Student: The target is a lasso peptide biosynthesis PqqD family chaperone from Paenibacillaceae: MSASNLLLTGFVSQCPGNIVSDMDGEKVMLSVQNGKYYNLGETGGRIWDLIGSSTPIAGILSALTAEYEVDHNECKENMLSFLNHLHHHQLITFSNAEGQ

The starting antibody Fv is: VH: EVQLLESGGGLVQPGGSLRLSCAASGFTDERGRMSWVRQAPGKGLEWVSSISWNSDKIYYADSVKGRFTISRDNSKNTLYLQMNSLRAEDTAVYYCARKRRRGSARRRRGHVWGQGTTVTVSS VL: QAVLTQPASLSASPGASASLTCTLRSGIDIEFTNIYWYQQKPGSPPQYLLRYAFNFDKQQGSGVPSRFSGSKDASANAGILLISGLQSEDEADYYCMILLRRGFVFGGGTKLTVL

The predicted pose of the binder on its target:
Amino acid sequence: MSASNLLLTGFVSQCPGNIVSDMDGEKVMLSVQNGKYYNLGETGGRIWDLIGSSTPIAGILSALTAEYEVDHNECKENMLSFLNHLHHHQLITFSNAEGQ
Amino acid sequence: EVQLLESGGGLVQPGGSLRLSCAASGFTDERGRMSWVRQAPGKGLEWVSSISWNSDKIYYADSVKGRFTISRDNSKNTLYLQMNSLRAEDTAVYYCARKRRRGSARRRRGHVWGQGTTVTVSS
Amino acid sequence: QAVLTQPASLSASPGASASLTCTLRSGIDIEFTNIYWYQQKPGSPPQYLLRYAFNFDKQQGSGVPSRFSGSKDASANAGILLISGLQSEDEADYYCMILLRRGFVFGGGTKLTVL
């Protein structure tokens, strides 16, 4: 079972200290902490912009489904997988502020 | 139909200069990054330089930094590459490329390439 | 050290599939990389095939057949261009490219031969 269900009820926020550029709609980032280069892509870059402060994960899904013509369940699964990858790379923080 | 047409190539001696132009036609979105990419005979593709739509972000490959200058004139929809202090290893076909971008549209096209202009640096 | 590494050549039979790899050097994570693929035939400029970042963030080039697809192999830190149902016209050089903060970087290219 994927960790995606555990993230849906929570909140995410950007970790500080990353050097970020918008390269024609693609978000390109250097993590000083990790010493690694990341390209978040176009859609991933949009997700990054939405989480500049603590943001409910469900709100990200609502924004993406309003902005893109995409299947809701497919969007949810891909969004959660992407957020989980960011969290694993210590690029975002996760909290379960509502007790879930 | 987006088209890019390069010009200004030719034969030049080492140490010489050339100015390449890339005229764009058929564009409906002026905000695309433009780039020069070159290909030496029998070799792979090598990025040379890029410029943002408003010219506030300009980047060069290390191999050309200090010798080449990229610029654009959006009123003429034209990209330029001023090449100074040319060397034999600058011999290549030079392609102009542009990433097509539409404002809020979700679909994006890939890069559009010109047909290339040939630069030969030979004594 | 090369940023992108591609095998120099690959051969496959008509009707088969070819899997072209583009391996990133240490410090660039394939899971967070938008990979562009280009086809180039002799005497012609490169032509855009597709890009792949994530399942929901990919794009097929205009007029590019669906038998061309992109994916990633995280364990190999590599992007993959899959060409199924190979045809003789697929014989070409194939380049991967990524956008770094300071510009494009191309792989060295793979010459695909269809025998």

Tutor: All structures and binding effects here are computed, not measured.

Student: Numbering sequentially along the antibody's heavy (H:) and light (L:) chains, and leaving target residues unprefixed, what does L:Asn34His + L:Phe56Leu + L:Leu99Asp do?

Tutor: L:Asn34 hydrogen-bonds to Glu26, L:Leu99 rests against that glutamate, and L:Phe56 touches Thr43, Ile47 and Asn78. The step is predicted to weaken binding, so the start remains the baseline. No reliable pose emerges, but an aspartate beside Glu26 may be repelled.

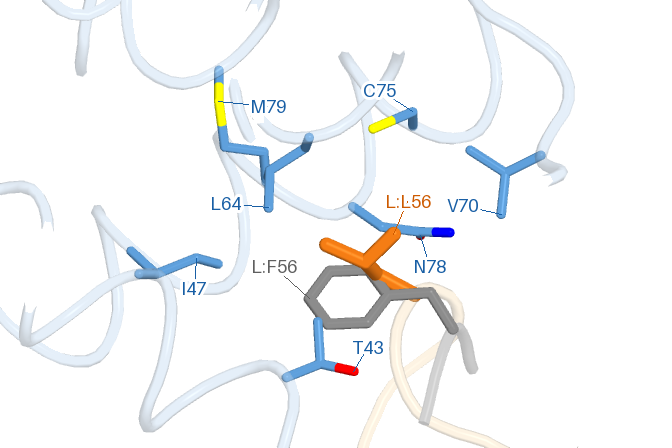
L:Phe56Leu near Thr43, Ile47 and Asn78, with the old side chain gray, the new one orange and target residues blue. Only one of the repeated predictions is pictured each time, with dashes for its possible hydrogen bonds; the text counts only contacts that most of the models share.

Student: What about L:Ile28Leu?

Tutor: L:Ile28, in CDR-L1, only grazes Tyr37. The mutation comes out ahead in the prediction and becomes the baseline. Leucine grazes Tyr37 too, while H:Lys99 gains a hydrogen bond to the Asp24 backbone. The local contacts don't explain the gain.

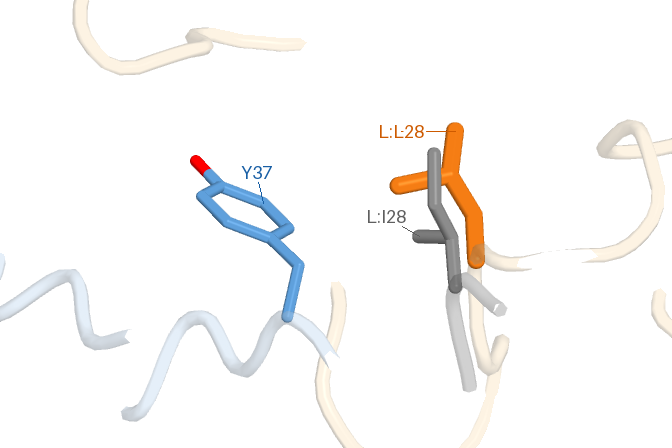
L:Ile28Leu beside target Tyr37.

Student: And L:Tyr36Trp + L:Asn55Asp?

Tutor: L:Tyr36 hydrogen-bonds to Glu26, and L:Asn55 brushes Glu74 and Asn78. Predicted binding is weaker, so neither is kept. The pose is uncertain, but losing the tyrosine hydroxyl or adding negative charge near Glu74 could be responsible.

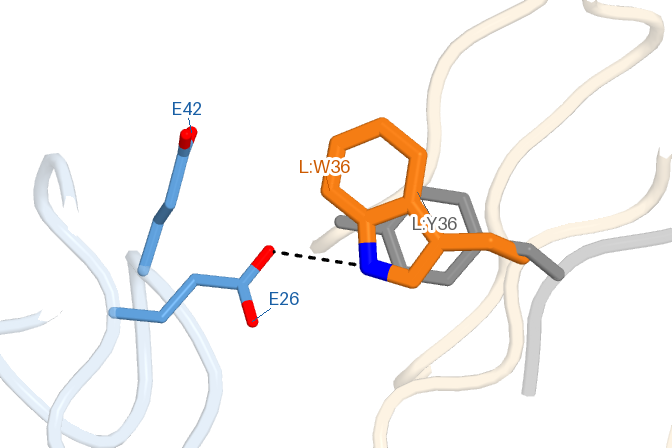
L:Tyr36Trp with target Glu26 and Glu42.

Student: How does L:Arg51Gln fare?

Tutor: This framework arginine forms a salt bridge with Glu42. Predicted binding is about the same, and the baseline stays. Glutamine just reaches Glu26, and H:Arg106 loses its hydrogen bond to the Glu67 backbone. The bridge seems dispensable, perhaps because other basic residues lie near Glu42.

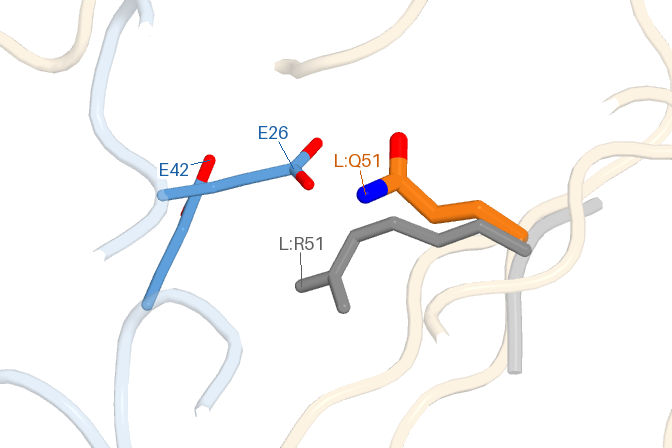
L:Arg51Gln with target Glu26 and Glu42.

Student: What happens with L:Asp57Asn + L:Leu99Tyr?

Tutor: L:Asp57 hydrogen-bonds to the backbone of Glu42 and Thr43, while L:Leu99 lies against Met23 and Glu26. This is a poorer predicted binder and is set aside. It cannot be placed with confidence. Tyrosine may be too bulky, or asparagine may suit backbone amides less than aspartate does.

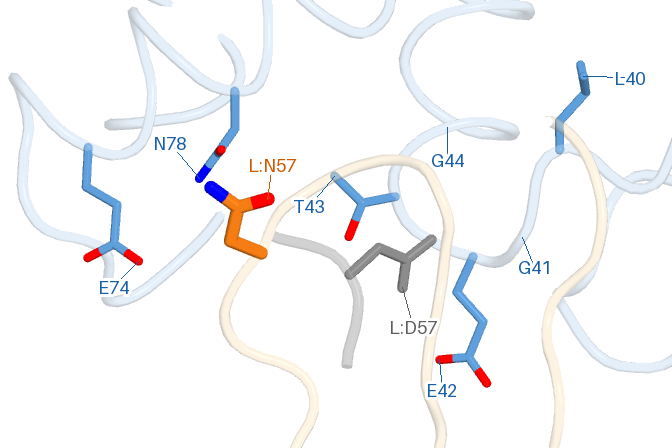
L:Asp57Asn laid onto the earlier design's pose, near target Glu42, Thr43 and Gly44.

Student: And L:Asp29Tyr + L:Arg101Leu?

Tutor: L:Asp29 skims His89, and L:Arg101 leans on Tyr37. The prediction is essentially unchanged, so the baseline holds. L:Tyr29 hydrogen-bonds to Lys36 and touches Tyr38 and His89, while L:Leu101 meets Val28 and Tyr37. H:Arg102 gains a salt bridge with Glu42, but H:Lys99 and H:Arg106 lose hydrogen bonds to the target backbone, so gains and losses may cancel.

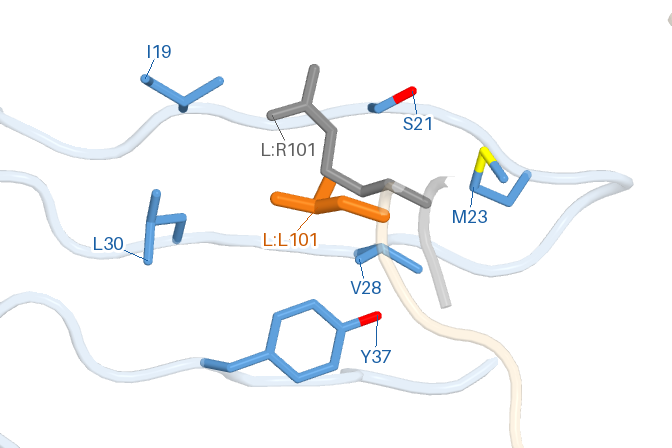
L:Arg101Leu near target Ile19, Val28 and Tyr37.

Student: What does L:Phe32Trp + L:Phe56Trp do?

Tutor: L:Phe32 sits among Tyr38, Leu40, Phe82, His85, Leu86 and His89, pairing its backbone with Asn39. L:Phe56 touches Thr43, Ile47, Asn78 and Met79. Predicted binding is much stronger, and both mutations join the baseline. L:Trp32 keeps the backbone pairing and trades Phe82 for Leu91, while L:Trp56 covers Asn78 and Phe82. L:Asp29 also gains a salt bridge with Lys36. The larger rings may fit this partly hydrophobic surface better, though neither can be credited alone.

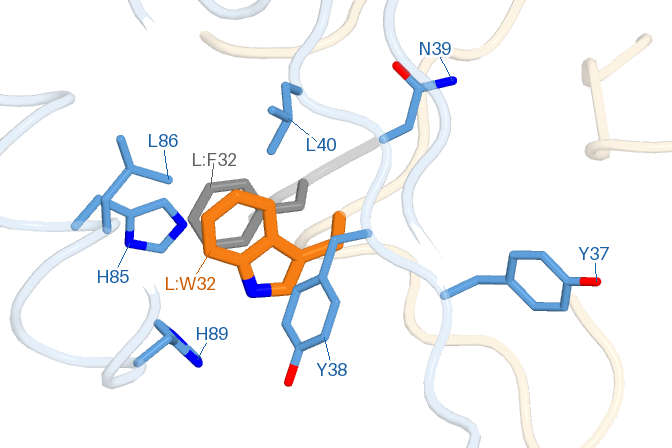
L:Phe32Trp among target Tyr38, Leu40, His85 and His89.

Student: What about H:Arg101Leu + L:Trp32Phe?

Tutor: H:Arg101 has no lasting target contact, and L:Trp32 occupies the site just described. The pair comes out behind in the prediction and is dropped. H:Leu101 finds no partner either, L:Phe32 misses Leu91, and L:Asp29 loses its packing against Lys36. The smaller ring may contribute, but its effect isn't isolated.

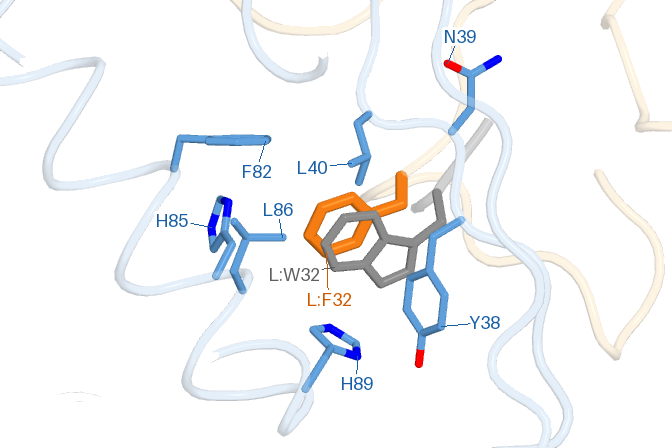
L:Trp32Phe among target Tyr38, Leu40, His85 and Leu86.

Student: And L:Leu99Glu + L:Arg101Lys?

Tutor: In CDR-L3, L:Leu99 contacts Met23 and Glu26, and L:Arg101 now touches Ile19. The step is predicted to weaken binding greatly, so both are retained as they were. L:Glu99 puts negative charge beside Glu26, L:Lys101 hardly reaches Met23, and H:Arg33 loses hold of Met23 and Asp24. Lost leucine packing is a plausible cause, compounded here by repulsion.

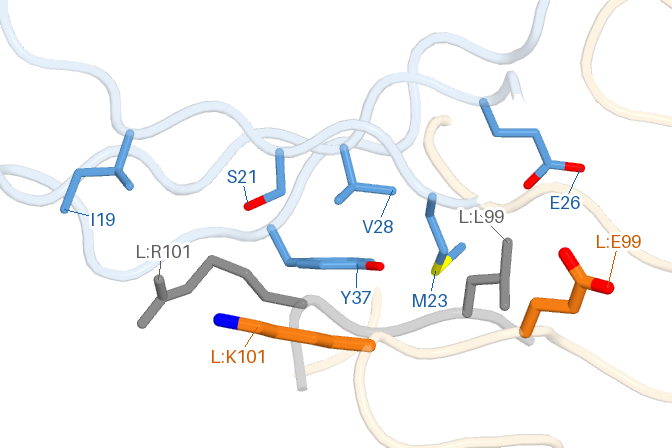
L:Leu99Glu + L:Arg101Lys near target Ile19, Met23 and Glu26.

Student: How does L:Glu31Ala + L:Trp56Ile turn out?

Tutor: L:Glu31 hydrogen-bonds to His85, and L:Trp56 covers Asn78 and Phe82. This is a far poorer predicted binder, leaving the baseline intact. Alanine makes no stable contact, isoleucine leaves Phe82 for Thr43, Glu74 and Cys75, and L:Asp29 loses its bridge to Lys36. The missing ring, the missing hydrogen bond or both may be to blame.

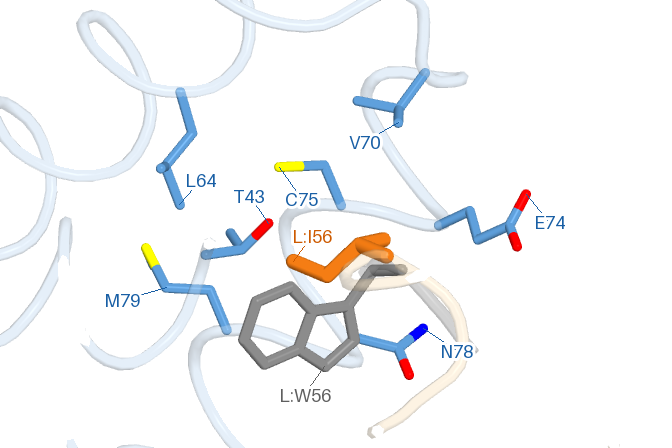
L:Trp56Ile near target Thr43, Glu74, Cys75 and Asn78, with the old binder laid onto the new pose.

Student: What comes of H:Arg33Ala + L:Phe104Lys?

Tutor: H:Arg33 touches Met23 and hydrogen-bonds through its backbone to Asp24, while L:Phe104 has no consistent contact. The pair is predicted to strengthen binding and is carried forward. H:Ala33 rests on Asp24, and L:Lys104 lies along Met23 and forms a salt bridge with Asp24. H:Tyr59 and H:Lys99 gain hydrogen bonds to the backbone of Asp22 and Asp24, respectively. Removing the arginine may let this acidic turn settle closer while lysine supplies a countercharge.

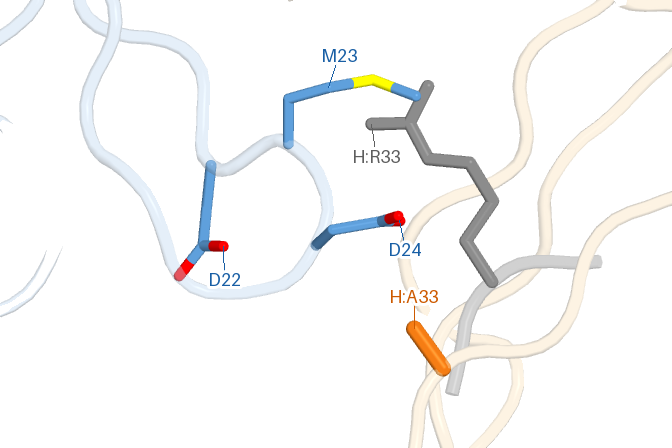
H:Arg33Ala beside target Asp22, Met23 and Asp24.

Student: And H:Arg107Tyr + L:Arg51Lys?

Tutor: H:Arg107 forms a salt bridge with Glu69, and L:Arg51 with Glu42. The prediction comes out about level, so neither mutation is adopted. Tyrosine exchanges its predecessor's bridge for packing against Tyr68, and lysine pairs with Glu26 and Glu42. These look like roughly even trades.

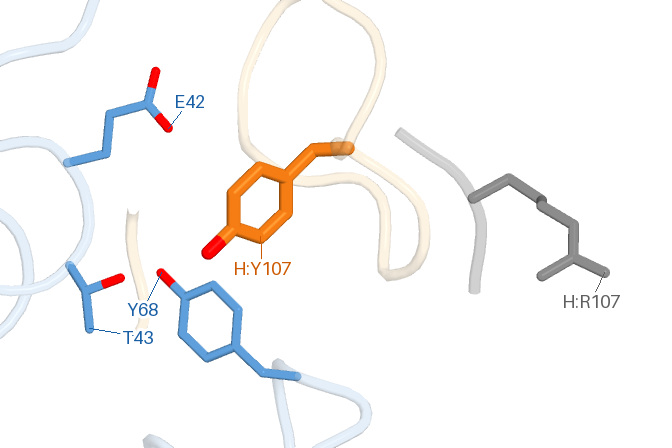
H:Arg107Tyr near target Glu42, Thr43 and Tyr68, with the old binder laid onto the new pose.

Student: What about H:Arg107Gly + L:Trp32Phe?

Tutor: H:Arg107 pairs with Glu69, and L:Trp32 still sits among Tyr38, Leu40, His85, Leu86, His89 and Leu91. Predicted binding is weaker, and the baseline stands. Glycine gives up the salt bridge, phenylalanine again misses Leu91, and L:Trp56 loses Ser81. Either mutation could account for the decline.

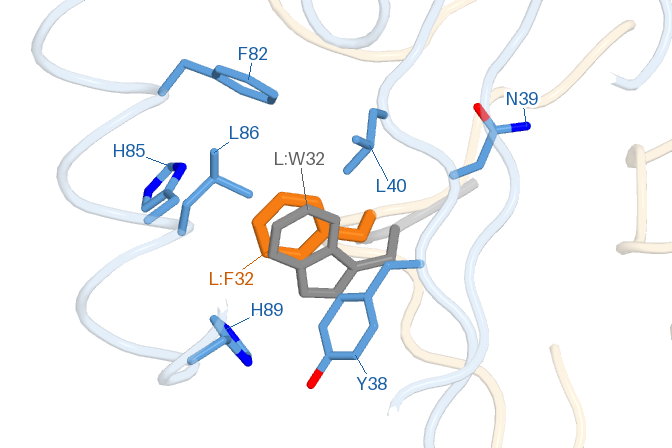
L:Trp32Phe with target Tyr38, Asn39, His85 and His89.

Student: What does L:Trp32Thr + L:Leu99Lys + L:Lys104His do?

Tutor: L:Trp32 has those same neighbors, L:Leu99 touches Met23 and Glu26, and L:Lys104 engages Met23 and Asp24. The step comes out far behind in the prediction and is discarded. There is no dependable pose to inspect, but disturbing both patches at once may remove too much support.

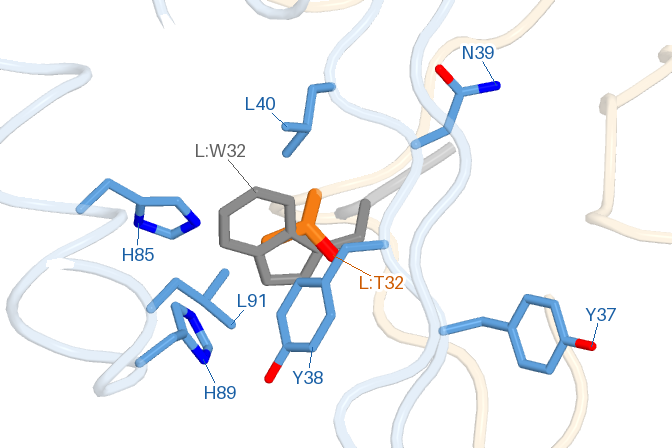
L:Trp32Thr near target Tyr38, Leu40, His85 and Leu91.

Student: And H:Arg101Tyr + L:Trp32Gln + L:Asn34Asp?

Tutor: H:Arg101 still lacks a regular partner, L:Trp32 lies in its site by Tyr38 and His85, and L:Asn34 hydrogen-bonds to Glu26. This is a better predicted binder and becomes the baseline. H:Tyr101 lies against Glu42 and hydrogen-bonds to it. L:Gln32 keeps Tyr38 and the Asn39 backbone pairing, and hydrogen-bonds to His85. L:Asp34 sits near the like-charged Glu26, but its backbone bonds to Asn39, and H:Arg108 gains a bridge to Glu26. New polar contacts may outweigh the lost ring, though the mutations' shares can't be separated.

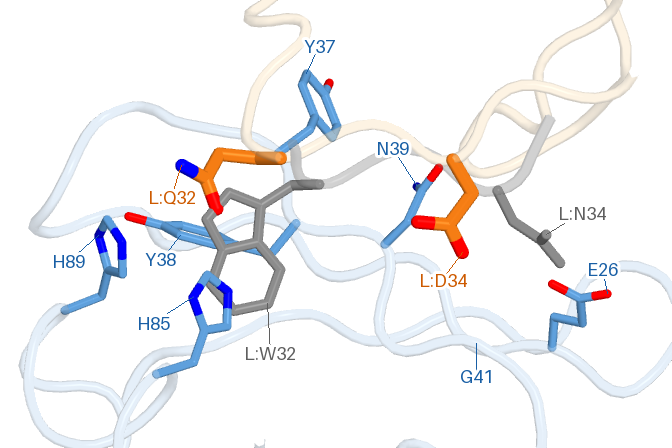
L:Trp32Gln + L:Asn34Asp with target Glu26, Tyr38, Asn39 and His85.

Student: Which design is best overall?

Tutor: That one. Its modelled interface is confident, and predicted binding is far stronger than at the start. It carries H:Arg33Ala + H:Arg101Tyr + L:Ile28Leu + L:Phe32Gln + L:Asn34Asp + L:Phe56Trp + L:Phe104Lys, giving this sequence: VH: EVQLLESGGGLVQPGGSLRLSCAASGFTDERGAMSWVRQAPGKGLEWVSSISWNSDKIYYADSVKGRFTISRDNSKNTLYLQMNSLRAEDTAVYYCARKRYRGSARRRRGHVWGQGTTVTVSS VL: QAVLTQPASLSASPGASASLTCTLRSGLDIEQTDIYWYQQKPGSPPQYLLRYAFNWDKQQGSGVPSRFSGSKDASANAGILLISGLQSEDEADYYCMILLRRGKVFGGGTKLTVL

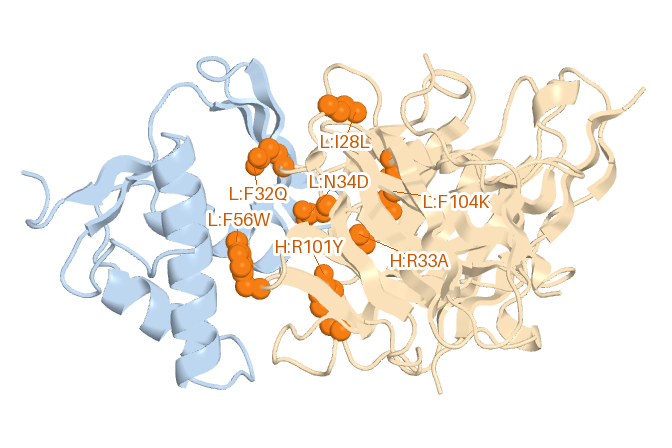
The whole final complex, with the target pale blue, the binder pale orange and side chains that differ from the start as orange spheres.

Student: So what does this target want from a binder?

Tutor: The predictions favor positive charges and hydrogen-bond donors around Asp24, Glu26 and Glu42, supplied by H:Lys99, H:Arg108, L:Lys104, L:Tyr36 and H:Tyr101. Not every salt bridge is needed, as L:Arg51Gln suggests. Around Met23 and Asp24, they favor small H:Ala33 together with L:Lys104, with H:Trp47, H:Tyr59 and L:Leu99 enclosing the methionine.

They also favor a large aromatic ring at L:56, against the helix bearing Phe82. At L:32, the backbone pairing with Asn39 persists in every confident pose, and the side chain can be tryptophan for packing or, alongside L:Asp34 and H:Tyr101, glutamine for hydrogen bonding.

They argue against charged or bulky replacements for L:Leu99, aliphatic residues at L:56, and disturbing the hydrogen bonds of L:Tyr36. Each of those comes with other mutations, so treat them as patterns rather than isolated effects.